Client: How does a binder grip a surface crowded with positively charged arginines, with tyrosines and small side chains in between? That is the site I face on a DUF4258 domain-containing protein.

The target sequence is: MIIWIAYLKYRAELRGLDLAKIERILRFGEERYCDAVTGRMIAIGKHGGLLVTIPYDMTGGDIVPVTIHATTRQQGNCRLKSGRFHYA

My starting minibinder, of 68 residues, is: NKEEEKEKLLIFILRVADFIAANGLNFKLLDQLEKIYEKITLGPDVNVEEEREKVIKILKEFLKKLSQ

Co-folded model of the target and the binder:
Amino acid sequence: MIIWIAYLKYRAELRGLDLAKIERILRFGEERYCDAVTGRMIAIGKHGGLLVTIPYDMTGGDIVPVTIHATTRQQGNCRLKSGRFHYA
Amino acid sequence: NKEEEKEKLLIFILRVADFIAANGLNFKLLDQLEKIYEKITLGPDVNVEEEREKVIKILKEFLKKLSQ
Repeated sequence: MIIWIAYLKYRAELRGLDLAKIERILRFGEERYCDAVTGRMIAIGKHGGLLVTIPYDMTGGDIVPVTIHATTRQQGNCRLKSGRFHYA
Repeated sequence: NKEEEKEKLLIFILRVADFIAANGLNFKLLDQLEKIYEKITLGPDVNVEEEREKVIKILKEFLKKLSQ
């Protein structure tokens, strides 16, 4: 189950992001990392033509996305090389 | 190098955002931090020191509100 916290809904509305597309990334996206800096799981996927990073927590089998922001493939690669992101 | 300085600032932004979320959950300030985060991530010509000063101002604004 996905839990939509108030901040994520606020940010999605402000940025014109579609919660159904975000859910699709969270449920069916294959690109996952663990962020060594925050301890959160990371889902990366495309929201239309936009590459996004979605940090999320897991609580009792529920997925709780905490925010969403645009990224580049280059930043993702840098974080893998530096060890900030690692395969989950 | 420049990529390391950007990453250090991005980490600082995440720490400030966590602090704000834990101590008052100010959506406007959180979104301002996220916009700076995205600008640094997406922009090749970002002045890291100028953006750091913006993050510090956001933190100071939050601390003033918290002390009231």

Consultant: It has to suit both charge and shape. All structures and outcomes here are computed, not measured. On the binder's first helix, Glu7 pairs with target Arg79 and Arg84, and Asp18 with target Arg40. Its second helix supplies most contacts, from Phe27 to Leu42. We compare each variant with the incumbent, the best design so far.

Client: What happens with D31A+E38Q in the first round?

Consultant: The pair is predicted to be severely damaging. Binder Asp31 and Glu38 both form salt bridges with target Arg11, and Glu38 also reaches target Arg15. With both neutralized, no reliable binding arrangement emerges. Lost charge pairing is the likely cause, though neither substitution is isolated.

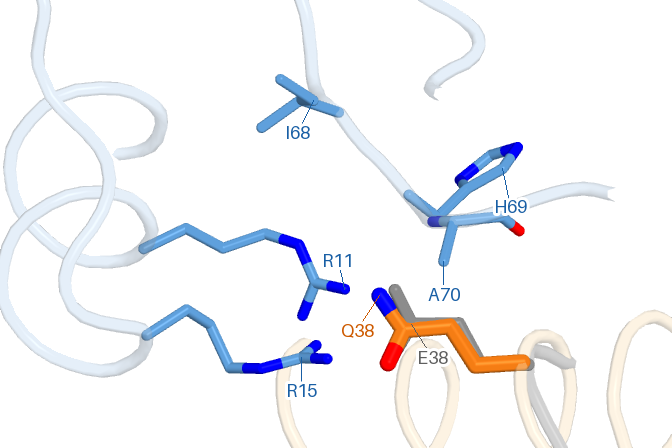
E38Q overlaid on the earlier pose, with the old side chain gray, the new one orange, and target residues including Arg11, Arg15 and His69 blue. Only one of the repeated predictions is pictured each time, with dashes for its possible hydrogen bonds; the text counts only contacts that most of the models share.

Client: And F27I?

Consultant: It is far inferior by the score. Binder Phe27 rests against target Ala6, Tyr7 and Tyr10, whereas the isoleucine variant cannot be placed with confidence. A shorter, branched side chain probably cannot cover this aromatic patch as a flat ring does.

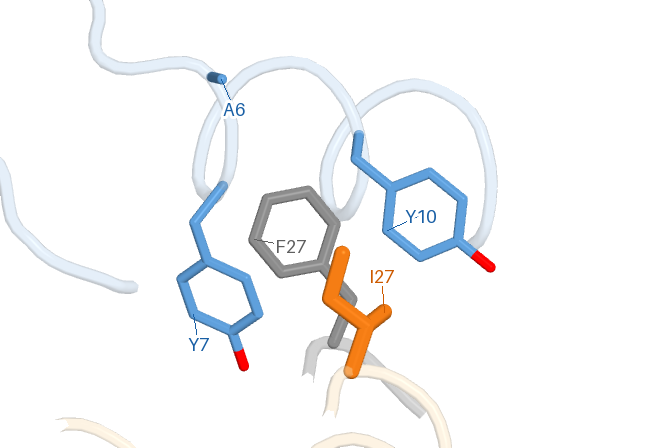
F27I beside target Ala6, Tyr7 and Tyr10.

Client: What about E34D+K35D, midway along the second helix?

Consultant: The predicted effect is strongly positive, and this becomes the incumbent. Binder Asp34 keeps the glutamate's hydrogen bonds to target Thr67 and His69, adding one to Tyr7 and a salt bridge to Arg11. Binder Lys35 has no lasting partner, but Asp35 pairs with target Arg11 and Arg15. A shorter acid may fit better, and reversing a positive charge should suit the arginines, but the credit cannot be divided.

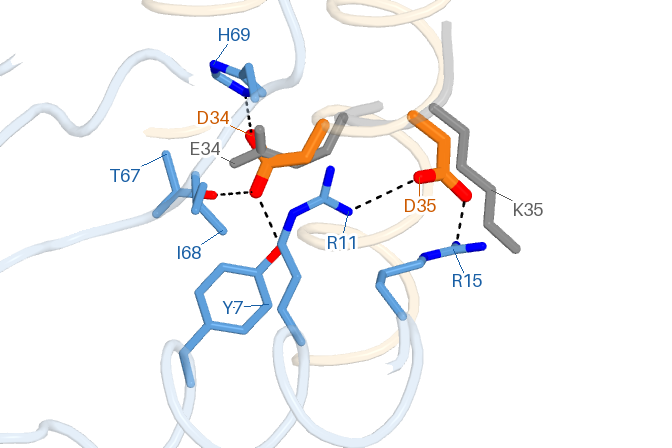
E34D+K35D with target Tyr7, Arg11, Arg15, Thr67 and His69.

Client: With those carried forward, how does D18Y fare?

Consultant: It is predicted to diminish binding sharply. The salt bridge from binder Asp18 to target Arg40 gives way to a tyrosine grazing target Tyr7. The binder shifts, and its Glu7 loses its salt bridges too, suggesting that Asp18 helps hold the first helix in place.

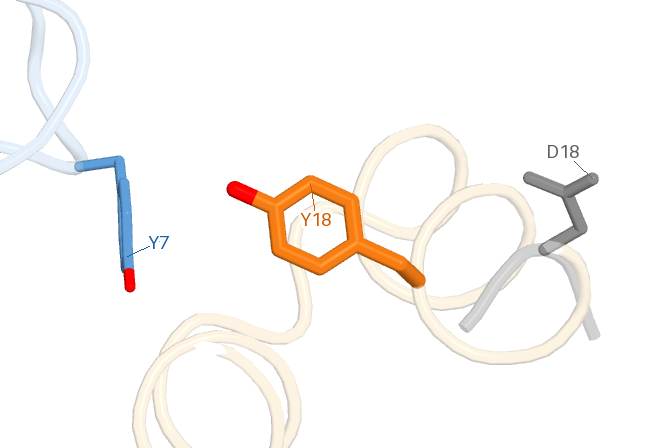
D18Y near target Tyr7, with the old binder overlaid on the new pose.

Client: What does L30K+D34K do?

Consultant: Its predicted effect is strongly negative. In the incumbent, binder Leu30 lies against target Tyr7 and binder Asp34 pairs with target Arg11. The double lysine variant has no dependable placement, plausibly because it brings positive charges to an already positive surface.

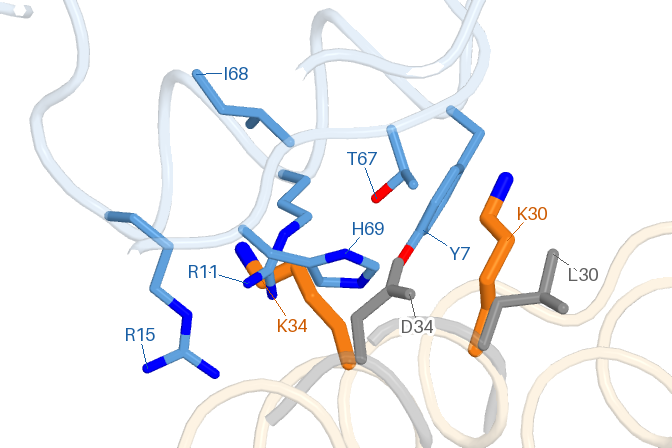
L30K+D34K overlaid on the earlier pose, near target Tyr7, Arg11, Thr67 and His69.

Client: And L14R+R15K, on the first helix?

Consultant: That variant is inferior by the score. Binder Leu14 sits against target Thr38; arginine there hydrogen bonds to target His69 but approaches target Arg40, which may repel it. Meanwhile, binder Lys15 loses its predecessor's faint contact with target Val37, so either substitution could contribute.

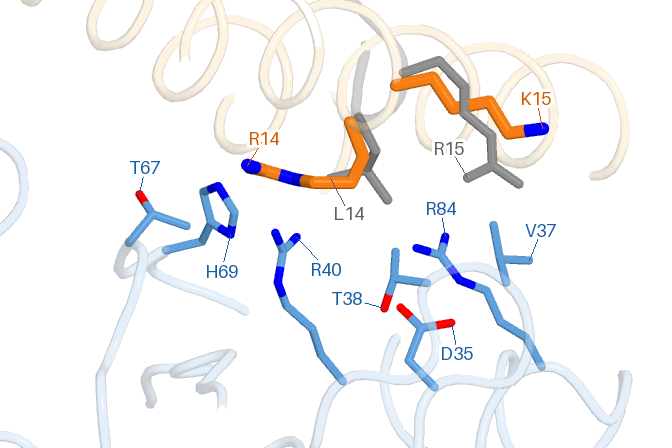
L14R+R15K with target Val37, Thr38, Arg40 and His69.

Client: How does the round with L10F+L30Y go?

Consultant: Predicted binding diminishes greatly. Binder Leu10 only brushes target Arg79, and Phe10 finds no steady partner. Binder Tyr30 still meets target Tyr7, but without Leu30's backbone hydrogen bond. The pose moves and binder Glu7 loses its salt bridges, perhaps because one or both rings are too bulky.

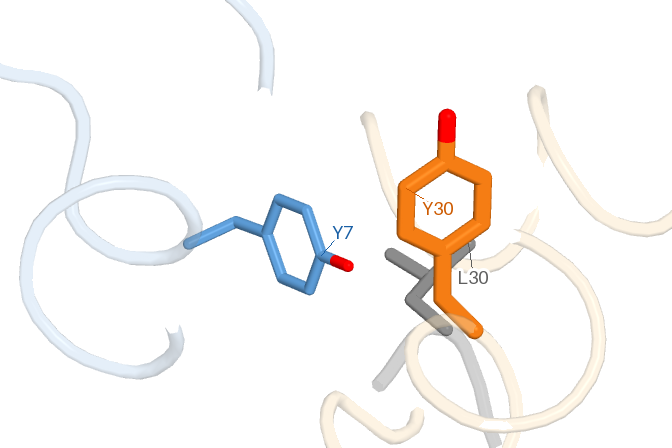
L30Y beside target Tyr7.

Client: What about F27Y?

Consultant: It is predicted to be damaging. Tyrosine contacts target Ala6, Tyr7 and Tyr10 just as phenylalanine does, so the local contacts don't explain this. Elsewhere, binder Glu7 loses its bridge to target Arg79; the added hydroxyl may subtly alter the fit.

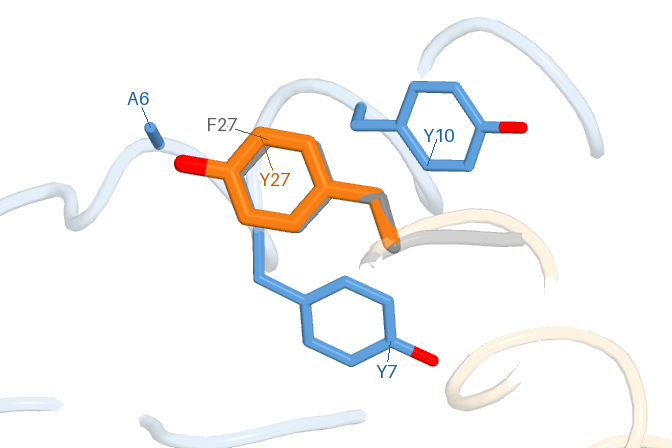
F27Y against target Ala6, Tyr7 and Tyr10.

Client: And L30I+D34S?

Consultant: By the score, it is far inferior. Binder Ser34 keeps a hydrogen bond to target Tyr7 but gives up the aspartate's links to target Arg11, Thr67 and His69. Binder Ile30 still touches that tyrosine, without the backbone hydrogen bond. I suspect the missing acid, though this round cannot separate the two.

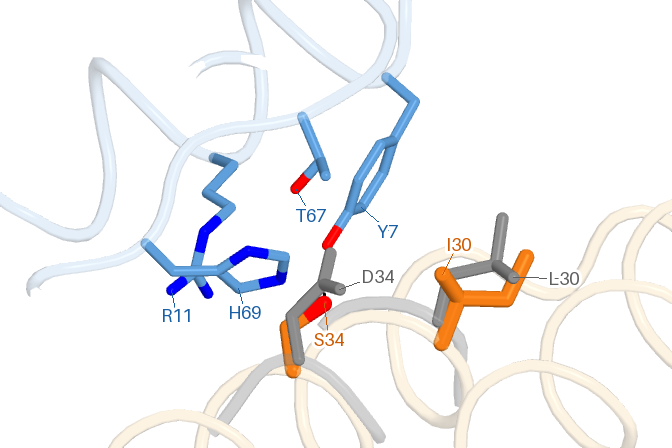
L30I+D34S with target Tyr7, Arg11, Thr67 and His69.

Client: What does D34F do alone?

Consultant: The substitution is predicted to be highly damaging, and no credible complex results. A phenyl ring can reproduce neither the salt bridge nor the side-chain hydrogen bonds of binder Asp34, and it probably crowds this polar spot.

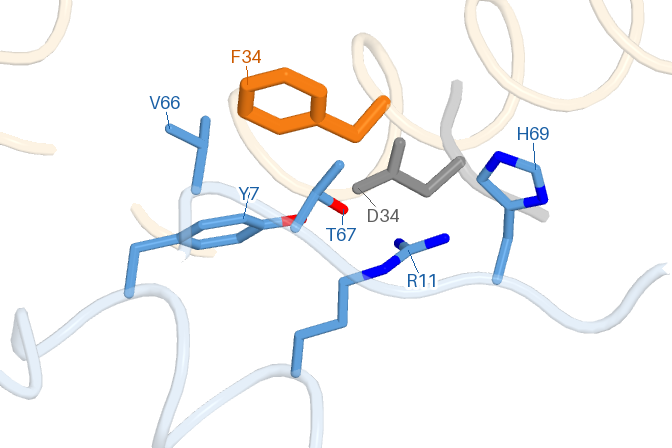
D34F among target Tyr7, Arg11, Thr67 and His69.

Client: How about L42F, at the end of the second helix?

Consultant: The predicted effect is negative. Binder Leu42 nestles against target Ala70 and Thr71, while phenylalanine reaches target Thr53, His69, Thr71, Gln75 and Phe85. However, binder Glu7 loses its salt bridges and binder Ile11 leaves target Val37. Broader packing at one end seems to cost contacts at the other.

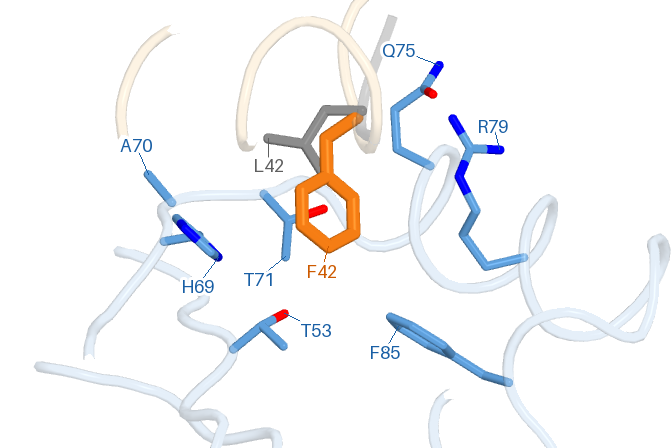
L42F near target Thr53, His69, Thr71, Gln75 and Phe85, with the old binder overlaid on the new pose.

Client: And F27Y+L30V?

Consultant: Together they are predicted to diminish binding greatly. Binder Phe27 and Leu30 both lean on target Tyr7, and replacing them leaves no trustworthy pose. This is a bigger setback than F27Y alone, suggesting that the shorter valine further weakens that packing.

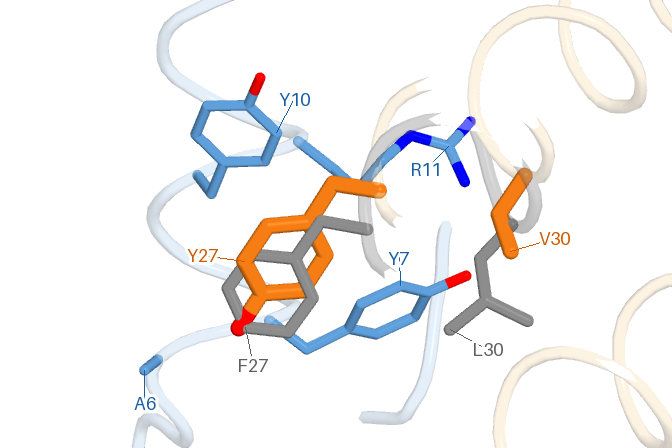
F27Y+L30V beside target Ala6, Tyr7, Tyr10 and Arg11.

Client: What happens with L14T?

Consultant: It is predicted to be advantageous, and joins the incumbent. Where binder Leu14 presses on target Thr38, threonine only skims Thr38 and Arg40. Elsewhere, binder Glu7 gains packing with target Arg79, Glu38 with target His69, and Thr41 a hydrogen bond to target Gln75, although Tyr37 loses one to target Arg84. A smaller, polar side chain may let the rest settle better.

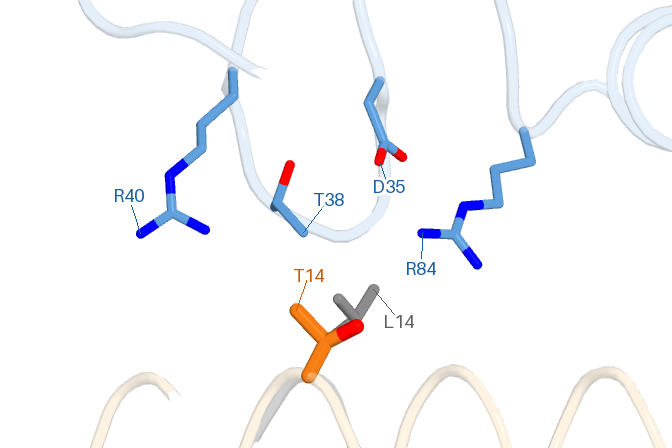
L14T with target Asp35, Thr38, Arg40 and Arg84.

Client: On that background, what does Y37T do?

Consultant: It is predicted to be tolerated, ranking about level, so the incumbent stays. Threonine keeps binder Tyr37's contact with target His69 but drops the hydrogen bond to target Arg79, which appears dispensable.

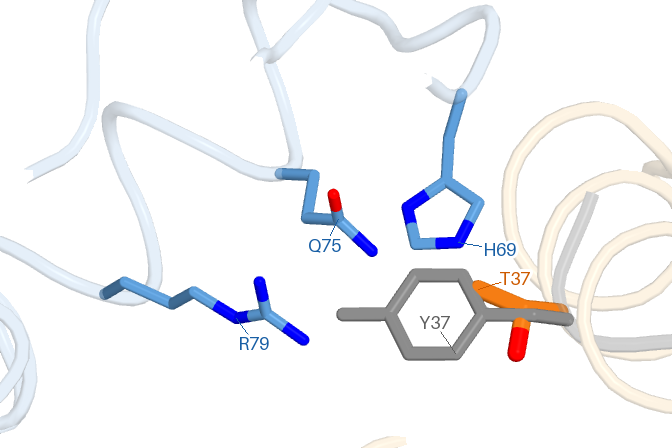
Y37T near target His69, Gln75 and Arg79.

Client: And E38D?

Consultant: The predicted effect is neutral, and the incumbent keeps Glu38. Aspartate preserves the salt bridge to target Arg11 and the hydrogen bond to target Ala70's backbone. It gains a hydrogen bond to target His69 as binder Asp34 loses its own, so the rearrangements may roughly cancel.

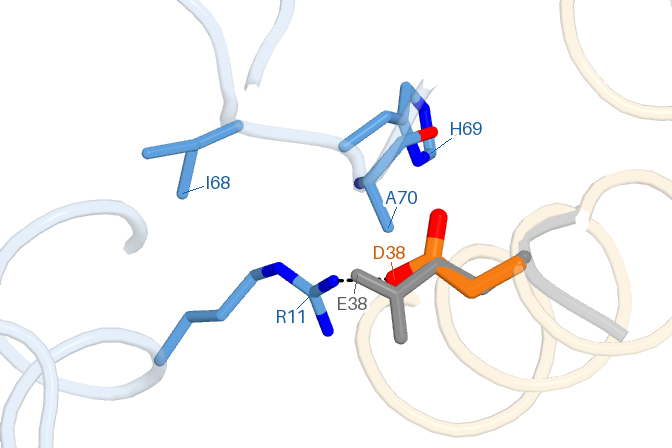
E38D with target Arg11, His69 and Ala70.

Client: How does D18N+F27M fare?

Consultant: It comes out far inferior by the score, with no convincing bound arrangement. Asparagine removes the charge facing target Arg40, and methionine removes the ring facing target Tyr7 and Tyr10. Either loss could be responsible.

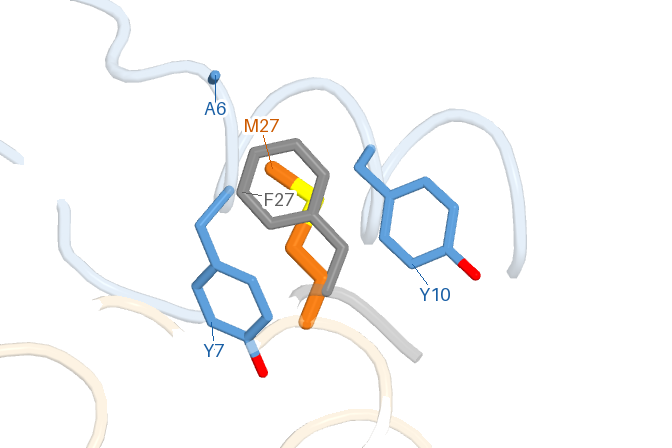
F27M beside target Ala6, Tyr7 and Tyr10.

Client: What about E7K+D18Q?

Consultant: This round's predicted effect is strongly negative. Binder Lys7 forfeits the bridges to target Arg79 and Arg84 and merely grazes target Ser82. Binder Gln18 has only glancing contact with target Thr38 and Arg40 in place of a salt bridge. The first helix apparently needs at least one of these acids.

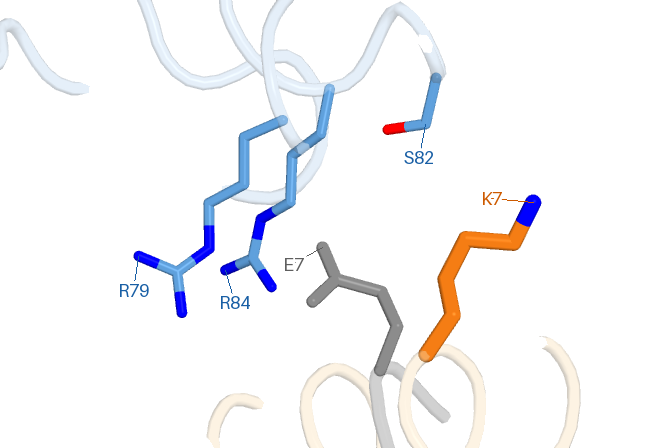
E7K with target Arg79, Ser82 and Arg84.

Client: And E38V?

Consultant: Valine is predicted to be severely damaging. It still touches target His69, but loses binder Glu38's salt bridge to target Arg11 and hydrogen bond to target Ala70's backbone. Since aspartate is tolerated, the carboxylate seems to matter more than its reach.

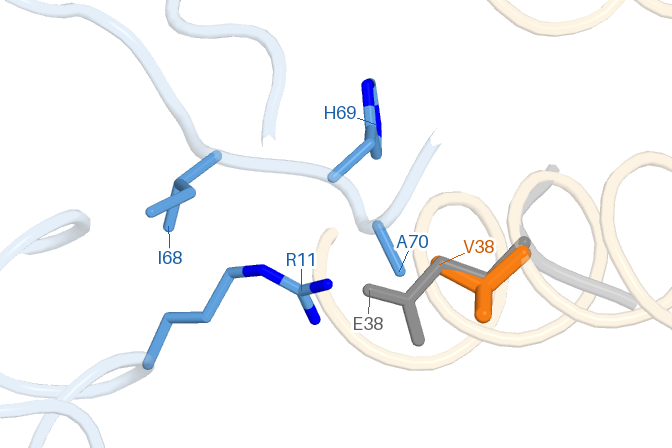
E38V with target Arg11, His69 and Ala70.

Client: Which design is best overall?

Consultant: The one carrying L14T+E34D+K35D. It is far superior to the start by the score, and its interface is predicted with confidence.

Its sequence is: NKEEEKEKLLIFITRVADFIAANGLNFKLLDQLDDIYEKITLGPDVNVEEEREKVIKILKEFLKKLSQ

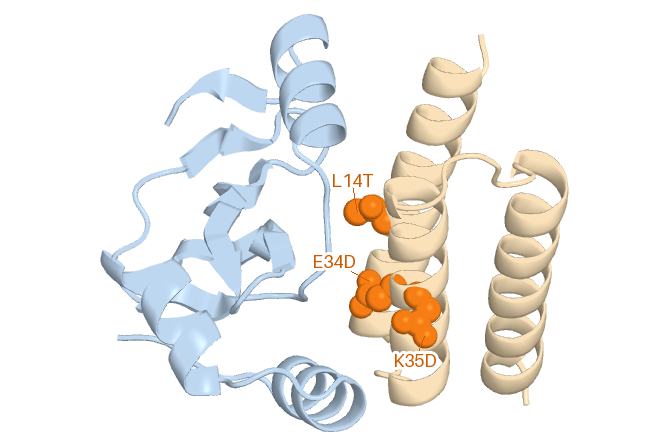
The whole final complex, with the target pale blue, the binder pale orange, and side chains that differ from the start as orange spheres.

Client: So what does this target want from a binder?

Consultant: The predictions favor an acidic second helix, with binder Asp31, Asp34, Asp35 and Glu38 facing the patch around target Arg11 and Arg15. Aspartate is preferred at 34 and 35, judged as a pair, while either acid serves at 38. On the first helix, they favor Glu7 opposite target Arg79 and Arg84, Asp18 opposite target Arg40, and a small, polar threonine at 14.

For packing, they favor binder Phe27 and Leu30 at the target's tyrosine patch, and leucine over phenylalanine at 42, while position 37 accepts tyrosine or threonine. They argue against removing the acids, bringing positive charges near the arginines, or adding rings at binder positions 18, 34 and 42, even when a larger side chain makes more local contacts.